The target is a tail fiber protein from Bifidobacterium imperatoris: MGARPHTLRDSLTQSSVSFTGPYAMNVRLMRIGRIVIAVGQPSPSSSYVTGELKATEKIPEGYRPAINGAILFVSNNGGAVGSWYIDSDGSITIRGKADKGYFQTCTGSWLTA

The starting design is an 84-residue minibinder: SREREREKRRLERELKRLQRKLKRLMRQLEDFAAGFARALLAGDASDEDIREYFRQDEKLAKKGIKQYDKVFRVHRELEEVERQ

This is the structural model for those sequences.
């Protein structure tokens, strides 16, 4: 039974949350132990961003990265891709351009505290 | 003008090529994350497995950011040409 950094109970613990992120994008986060994996759902995007912009939305508590600078890629059906830089306080900094569109997906993962 | 139209078509072709590469990277990231989630839920992910996942995920994400920057640059160039 050697010592593992994650106990069996920690590795079996799972939860999820859905929230509305920037641009009304629905995001589902799955947490398994200390690991968070984003699972995108199609949703409309409402605007473009050029450069970097601090969002008013935050990643929900319990799902925030332990270390600043986690990355979540986001895209729409038009092929535009953006990224959200996520800090440990849940802050989201949007970099890049996300067109209005249908079908949006996201991908990213990080470790929580 | 003709010169402007040639540049627009060149940029459109480049944009499509870069977007296809970006979509492939996004699919790689998505497939990689889904496979890891299944492994975690089904069995014992060791600390080393988790560290390796994040090492590879960071590598792919960096490639994605670089590819996105190329797409963004060409998109802005195309917008400038179209404004003329």
């Amino acid at each position: 039974m050697g010592a593992r950094p994650h106990t069996l109970r920690d590795s079996l613990t799972q939860s999820s949350v859905s929230f509305t992120g920037p641009y009304a994008m629905n995001v589902r986060l799955m947490r398994i132990g200390r690991i968070v994996i984003a699972v995108g759902q199609p949703s409309p995007s409402s605007s473009y961003v050029t450069g970097e912009l601090k969002a008013t939305e935050k990643i929900p508590e319990g799902y925030r990265p332990a270390i600043n600078g986690a990355i979540l890629f986001v895209s729409n059906n038009g092929g535009a891709v953006g990224s959200w830089y996520i800090d440990s306080d849940g802050s989201i900094t949007i970099r890049g351009k996300a067109d209005k569109g249908y079908f949006q997906t996201c991908t990213g993962s990080w470790l929580t505290a | 003008s003709r010169e402007r139209e040639r540049e627009k078509r060149r940029l459109e072709r480049e944009l499509k090529r870069l977007q296809r590469k970006l979509k492939r990277l996004m699919r790689q990231l998505e497939d990689f994350a889904a496979g890891f989630a299944r492994a975690l839920l089904a069995g014992d992910a060791s600390d080393e497995d988790i560290r390796e996942y994040f090492r590879q995920d960071e590598k792919l994400a960096k490639k994605g950011i670089k590819q996105y920057d190329k797409v963004f640059r060409v998109h802005r160039e195309l917008e400038e040409v179209e404004r003329q």

The site is made largely of target strands, carrying nonpolar residues such as I35, I37, F73 and V81 alongside polar ones such as S75, R95, T107 and S109. A glycine-rich loop borders it. All structures and binding outcomes here are computed predictions, not measurements.

Round 1 makes the mutations A33N in the binder's first helix and I65S and F72I in its second. The starting design has no reliable placement on the target, so the original contacts are unknown. Probably, going by the prediction, the mutations leave it binding less tightly. The variant cannot be placed either, so contacts offer no explanation.

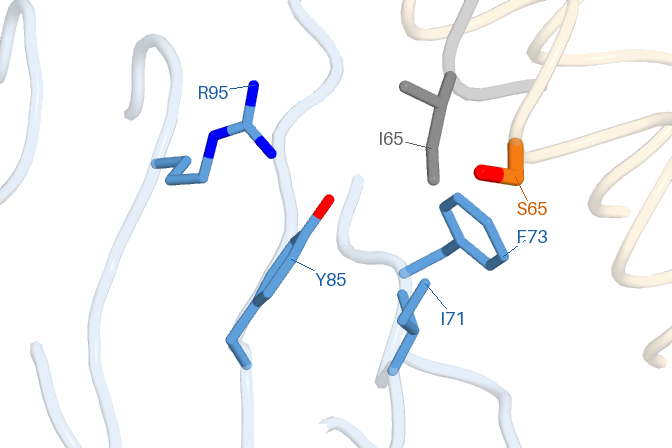
I65S near target I71, F73 and Y85, with the old side chain gray, the new one orange and target residues blue. Here and below, any dashes link polar atoms that lie close in one sampled model; the text counts only contacts that most of the models share.

Round 2 returns to the unplaced starting design. Consider K23N with Y68L, a pair predicted to improve binding greatly. The binder now docks clearly: N23 hydrogen-bonds to target S75 and the G78 and G79 backbone, while L68 rests on target G82. Asparagine plausibly suits the exposed loop backbone, and leucine the flat surface over glycine. Both are carried forward.

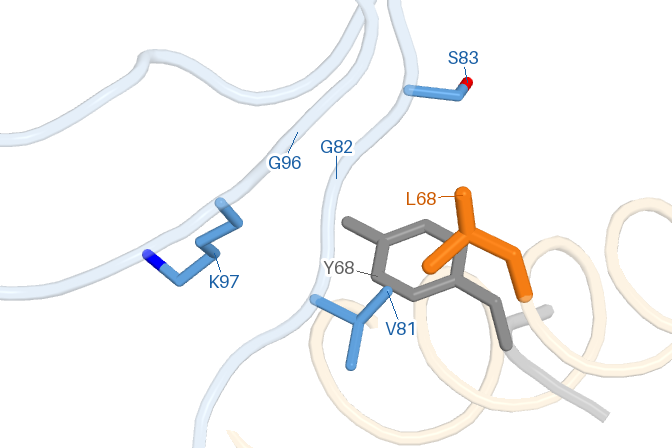
Y68L beside target V81, G82 and S83.

Round 3 tests F54E, at a second-helix phenylalanine that lies against target I35, S109, W110 and L111. The substitution sharply reduces predicted affinity relative to the best design so far. No dependable pose remains, probably because a charged carboxylate cannot replace a ring on this largely nonpolar patch.

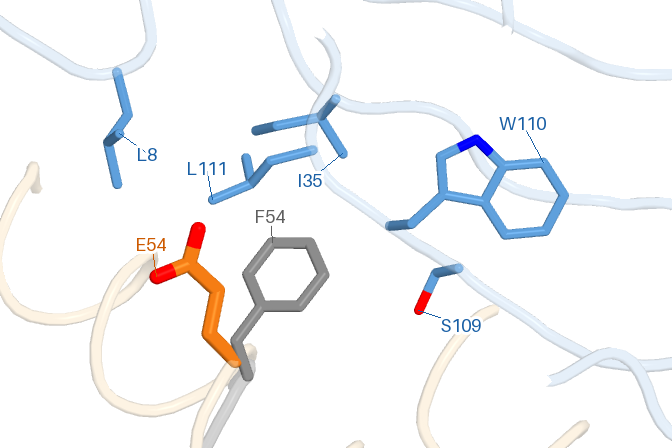
F54E, laid onto the earlier design's pose, near target I35, S109, W110 and L111.

Round 4 tries F72I alone, where the phenylalanine contacts target R95 and G96. The prediction flags a possible affinity gain. I72 touches target T50 and R95, suggesting that a smaller, branched side chain fits better here. The mutation is kept.

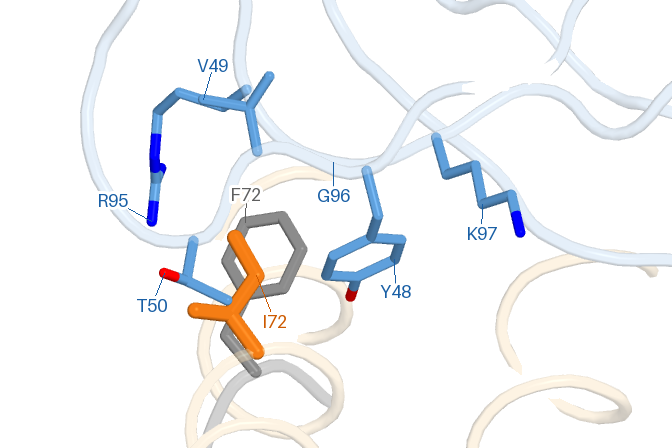
F72I among target T50, R95 and G96.

Round 5 makes Y53L, at a second-helix tyrosine hydrogen-bonded to target S109. Probably, as modelled, this leaves the binder holding the target far less tightly. Its placement becomes uncertain. Leucine has neither tyrosine's reach nor its hydroxyl, so loss of that bond is a likely cause.

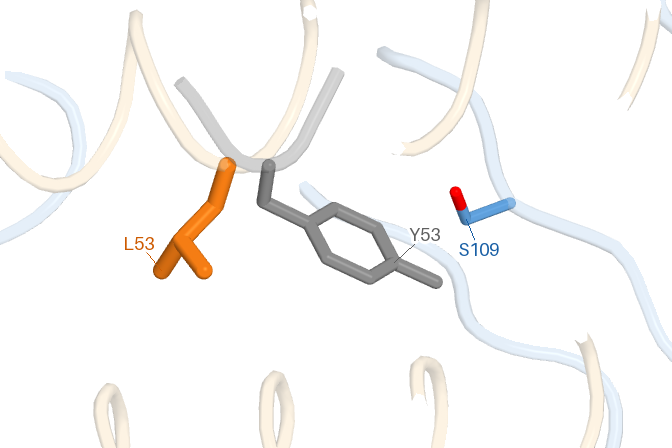
Y53L beside target S109.

Round 6 involves loop residue S46, which grazes target R9; I65, which covers target I71, F73 and Y85; and D69, which forms a salt bridge with target R95. Consider S46L, I65F and D69E, which together worsen predicted binding greatly. The binder no longer docks convincingly. Crowding by F65 or a disturbed salt bridge could be responsible, but neither is isolated.

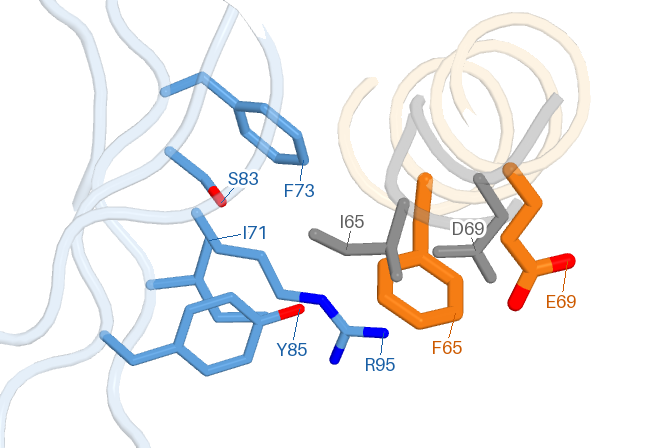
I65F and D69E near target I71, F73, Y85 and R95.

Round 7 combines E30K and A33N in the first helix, where E30 brushes target T105 and T107, and A33 brushes target I37 and T107. The substitutions reduce predicted affinity. K30 packs against target T107 and N33 hydrogen-bonds to it, but N23 loses its bond to target S75. The new contacts may come at the price of shifting the helix.

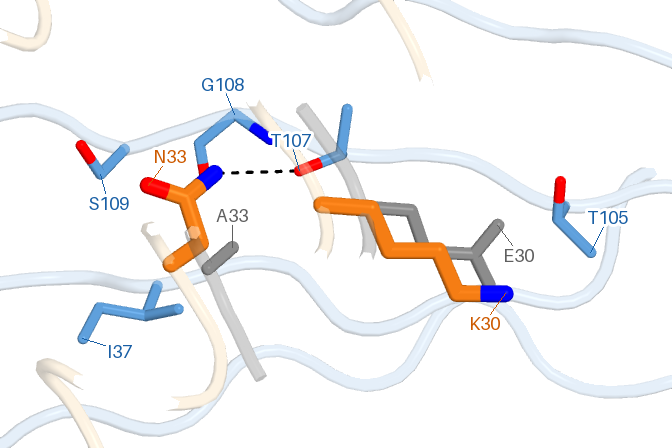
E30K and A33N near target I37, T105 and T107.

Round 8 joins A33N with Q19E and E79D. Like A33, the other two original residues make only glancing contacts, Q19 with target G79 and A80, and E79 with target T50. The computed result flags a possible affinity loss. N33 again bonds to target T107 and D79 still grazes target T50, but E19 has no steady partner and F36 leaves target I35. The added bond apparently does not repay the lost packing.

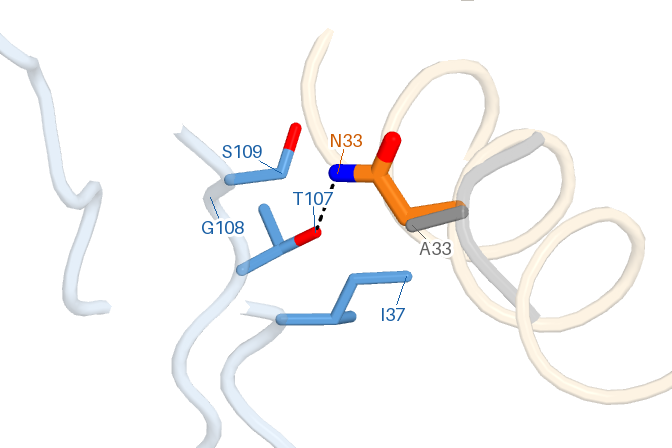
A33N near target I37 and T107.

Round 9 places A33N alongside M26I and G64A. M26 lies against target F73 and V81, and G64 skims that same F73. Probably the trio leaves the modelled binder attached much less tightly. I26 keeps the methionine's partners, A64 meets target F73 and N33 bonds to target T107. However, N23 parts from target S75 and F36 from target I35, so added bulk may be displacing the first helix.

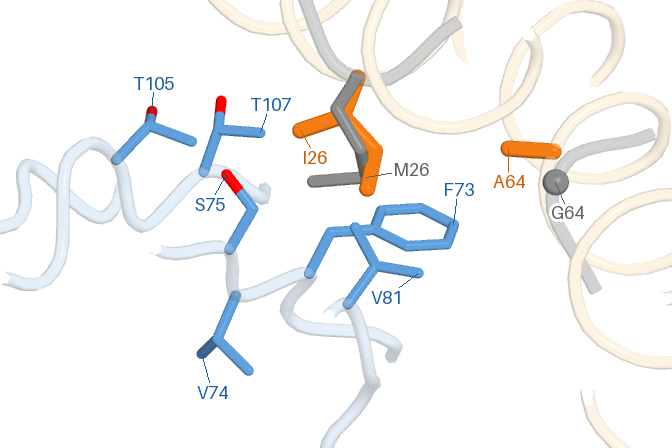
M26I and G64A near target F73 and V81.

Round 10 involves L22, on target V81; M26, on target F73 and V81; and H75, on target Y48 and T50. Consider L22A, M26I and H75Y, which together tend to improve predicted binding. A22 and I26 retain their positions' partners, Y75 touches target T50, and both L68 and V71 gain contact with target V81. Smaller side chains may let the second helix settle closer. All three enter the best design so far.

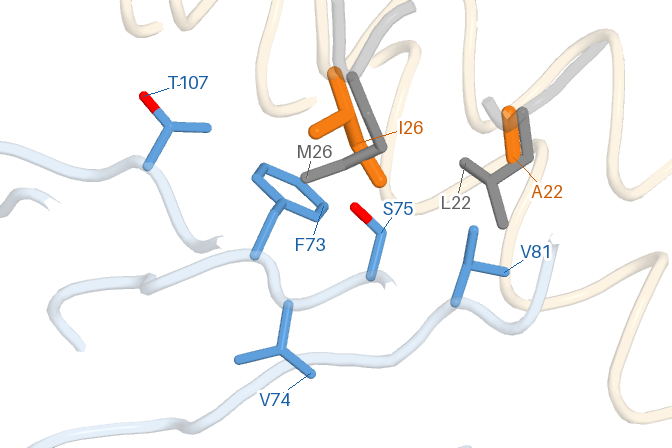
M26I and L22A near target F73, S75 and V81.

Round 11 pairs Q19L with Y53L. Q19 rests on target G79, while Y53 both packs against and hydrogen-bonds to target S109. The substitutions greatly reduce expected affinity, and no clear pose survives. Y53L did the same alone, so little can be inferred about Q19L.

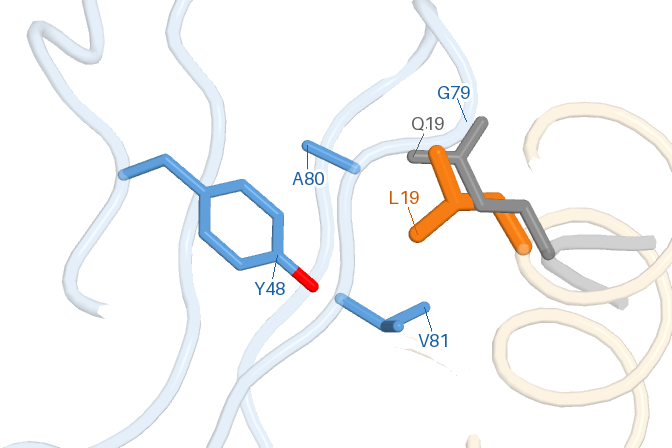
Q19L, laid onto the earlier design's pose, near target G79, A80 and V81.

Round 12 tests A33N by itself, at the alanine lightly touching target I37 and T107. The prediction flags a possible large affinity loss. N33 makes its hydrogen bond to target T107, yet F54 loses contact with target S109 and W110. The position seems to need a small residue for the rest of the interface to seat properly, consistent with every earlier variant containing A33N.

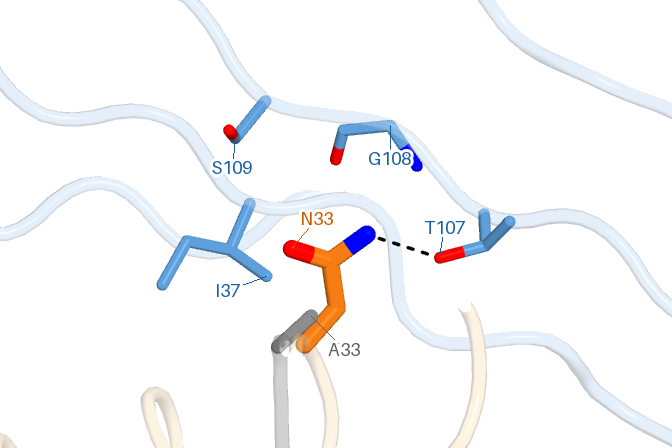
A33N beside target I37, T107 and S109.

Round 13 makes Y53H, I65Y and V71W, at residues contacting target S109, the I71, F73 and Y85 patch, and V81, respectively. Probably, by the computation, these leave the binder binding far less tightly. It cannot be placed reliably. Histidine may be too short to reach the serine, and the larger rings may crowd the interface.

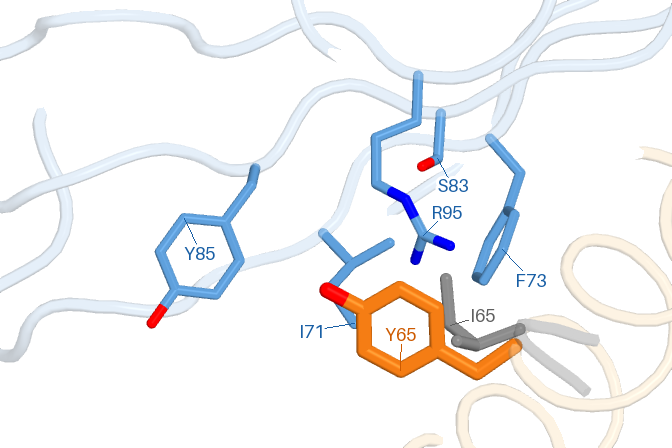
I65Y near target I71, F73 and Y85.

Round 14 involves E30, now against target T107; A37, just reaching target M30 and I37; and A61, on target F73. Consider E30K, A37L and A61N, a set expected to improve binding. K30 spans target T105 and T107, L37 packs against target M30 and I37, and N61 meets target I71, although some contacts with target V81 and T50 lapse. Leucine plausibly fills nonpolar space that alanine leaves empty, but credit belongs to the set, which is carried forward.

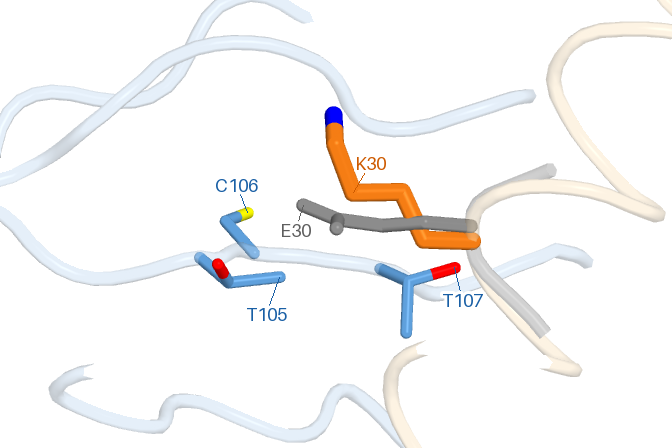
E30K beside target T105, C106 and T107.

Round 15 makes Q19N and D69E, where Q19 touches target G79 and D69 pairs with target R95. The substitutions reduce predicted affinity. N19 keeps the glycine contact, whereas E69 finds no stable partner. Since its charge is unchanged, the salt bridge appears to depend on side-chain length.

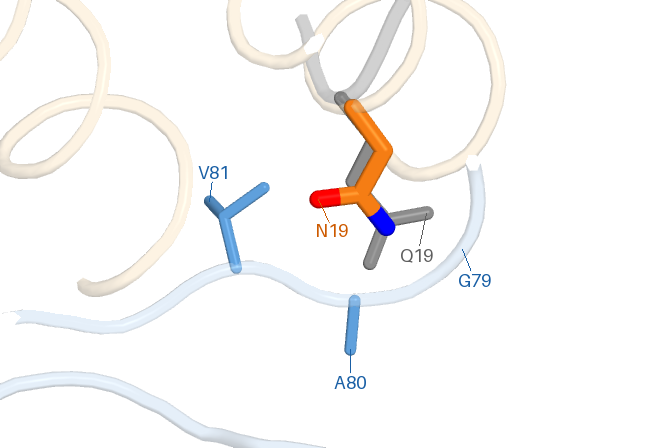
Q19N near target G79, A80 and V81.

Round 16 combines K30F, Y53F and F54A. K30 lies on target T105 and T107, Y53 bonds to target S109, and F54 covers the patch around target I35 and L111. The modelling flags a possible steep loss of affinity. F30 adds target V39 and F53 moves to target I37, but A54 makes no lasting contact. Losing the hydroxyl at 53 and the ring at 54 likely outweighs the gains, including a bond from D57 to target S109.

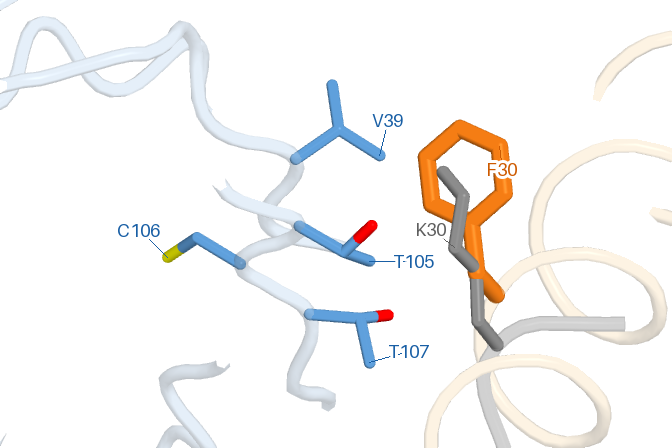
K30F near target V39, T105 and T107.

Round 17 tries K30S and Y53N, replacing the same partners of the target's two threonines and S109. Probably this leaves the predicted complex held together far less tightly. S30 touches only target T107, and N53 has no consistent contact. Polarity alone seems insufficient at 53 without tyrosine's reach.

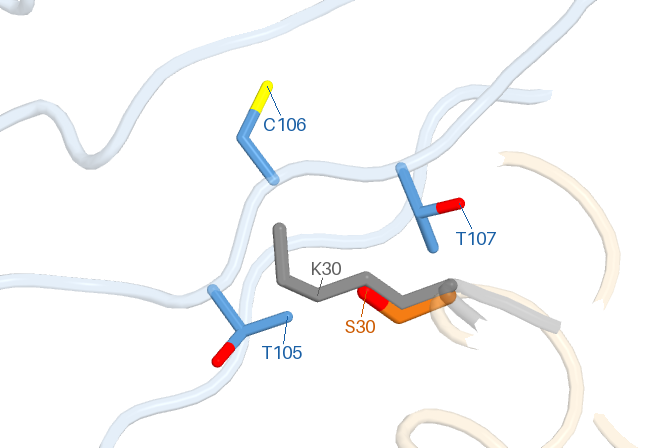
K30S near target T105 and T107.

Round 18 involves N23, bonded to target S75, G78 and G79, and Y75, now against target V49 and K97. Consider the reversions N23K and Y75H, which tend to leave predicted binding about the same. K23 bonds to the backbone of target N76 and G78, and H75 contacts target T50 and K97. The loop apparently accepts either hydrogen-bond donor, hinting that Y68L matters more in round 2. Neither reversion is kept.

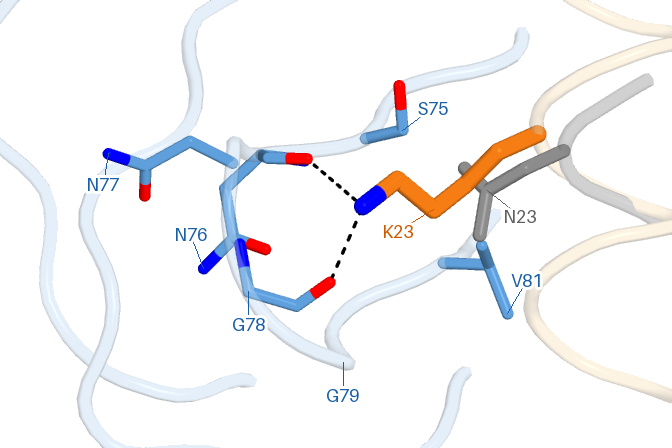
N23K near target S75, N76, G78 and G79.

Round 19 pairs I65S with Y75H. I65 covers target I71, F73 and Y85, and Y75 touches target V49 and K97. The substitutions are roughly neutral for predicted affinity. S65 only skims the patch, and H75 retains target K97, so close packing at 65 appears dispensable. The best design so far is unchanged.

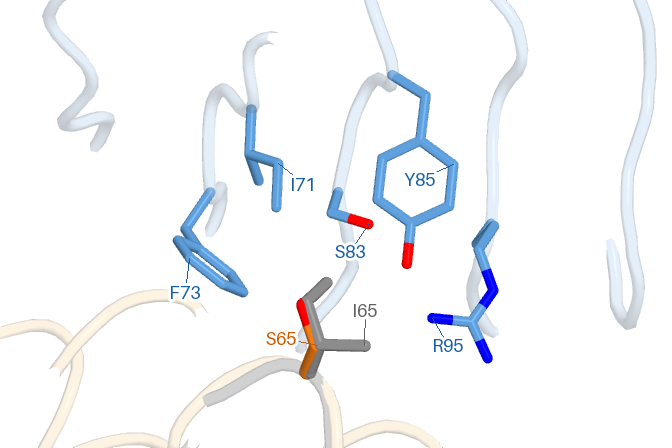
I65S near target I71, F73, Y85 and R95.

The best design overall comes from round 14 and carries L22A, K23N, M26I, E30K, A37L, A61N, Y68L, F72I and H75Y. It has a confidently modelled interface and is predicted to bind far better than the start.

Its sequence is: SREREREKRRLERELKRLQRKANRLIRQLKDFAAGFLRALLAGDASDEDIREYFRQDEKLNKKGIKQLDKVIRVYRELEEVERQ

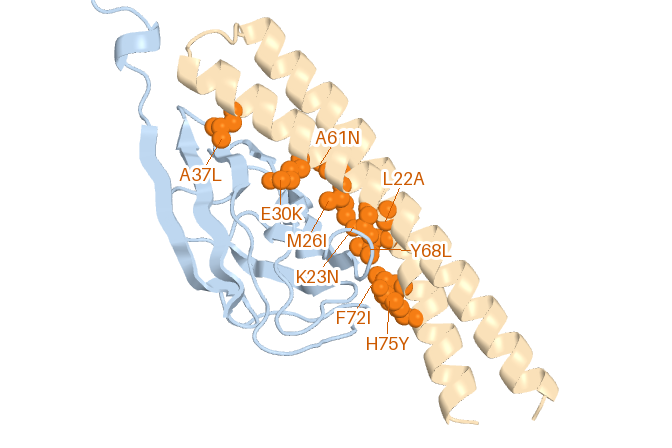
The whole final complex, with the target pale blue, the binder pale orange and side chains that differ from the start as orange spheres.

The predictions most clearly favor two aromatic residues on the binder: Y53, to hydrogen-bond with target S109, and F54, to cover target I35, W110 and L111. They also prefer isoleucine to phenylalanine at 72, beside target R95. Evidence from combined mutations supports leucine at 68 over target G82, leucine at 37 against target M30 and I37, aspartate at 69 for the salt bridge to target R95, and a hydrogen-bond donor at 23 facing the glycine-rich loop.

Binder position 75 appears to accept tyrosine or histidine, and 65 isoleucine or serine, whereas aromatic rings at 65 occur only in much poorer variants. The predictions disfavor shortening Y53, removing the F54 ring, and replacing A33 with asparagine, whose extra hydrogen bond repeatedly comes with lost contacts elsewhere.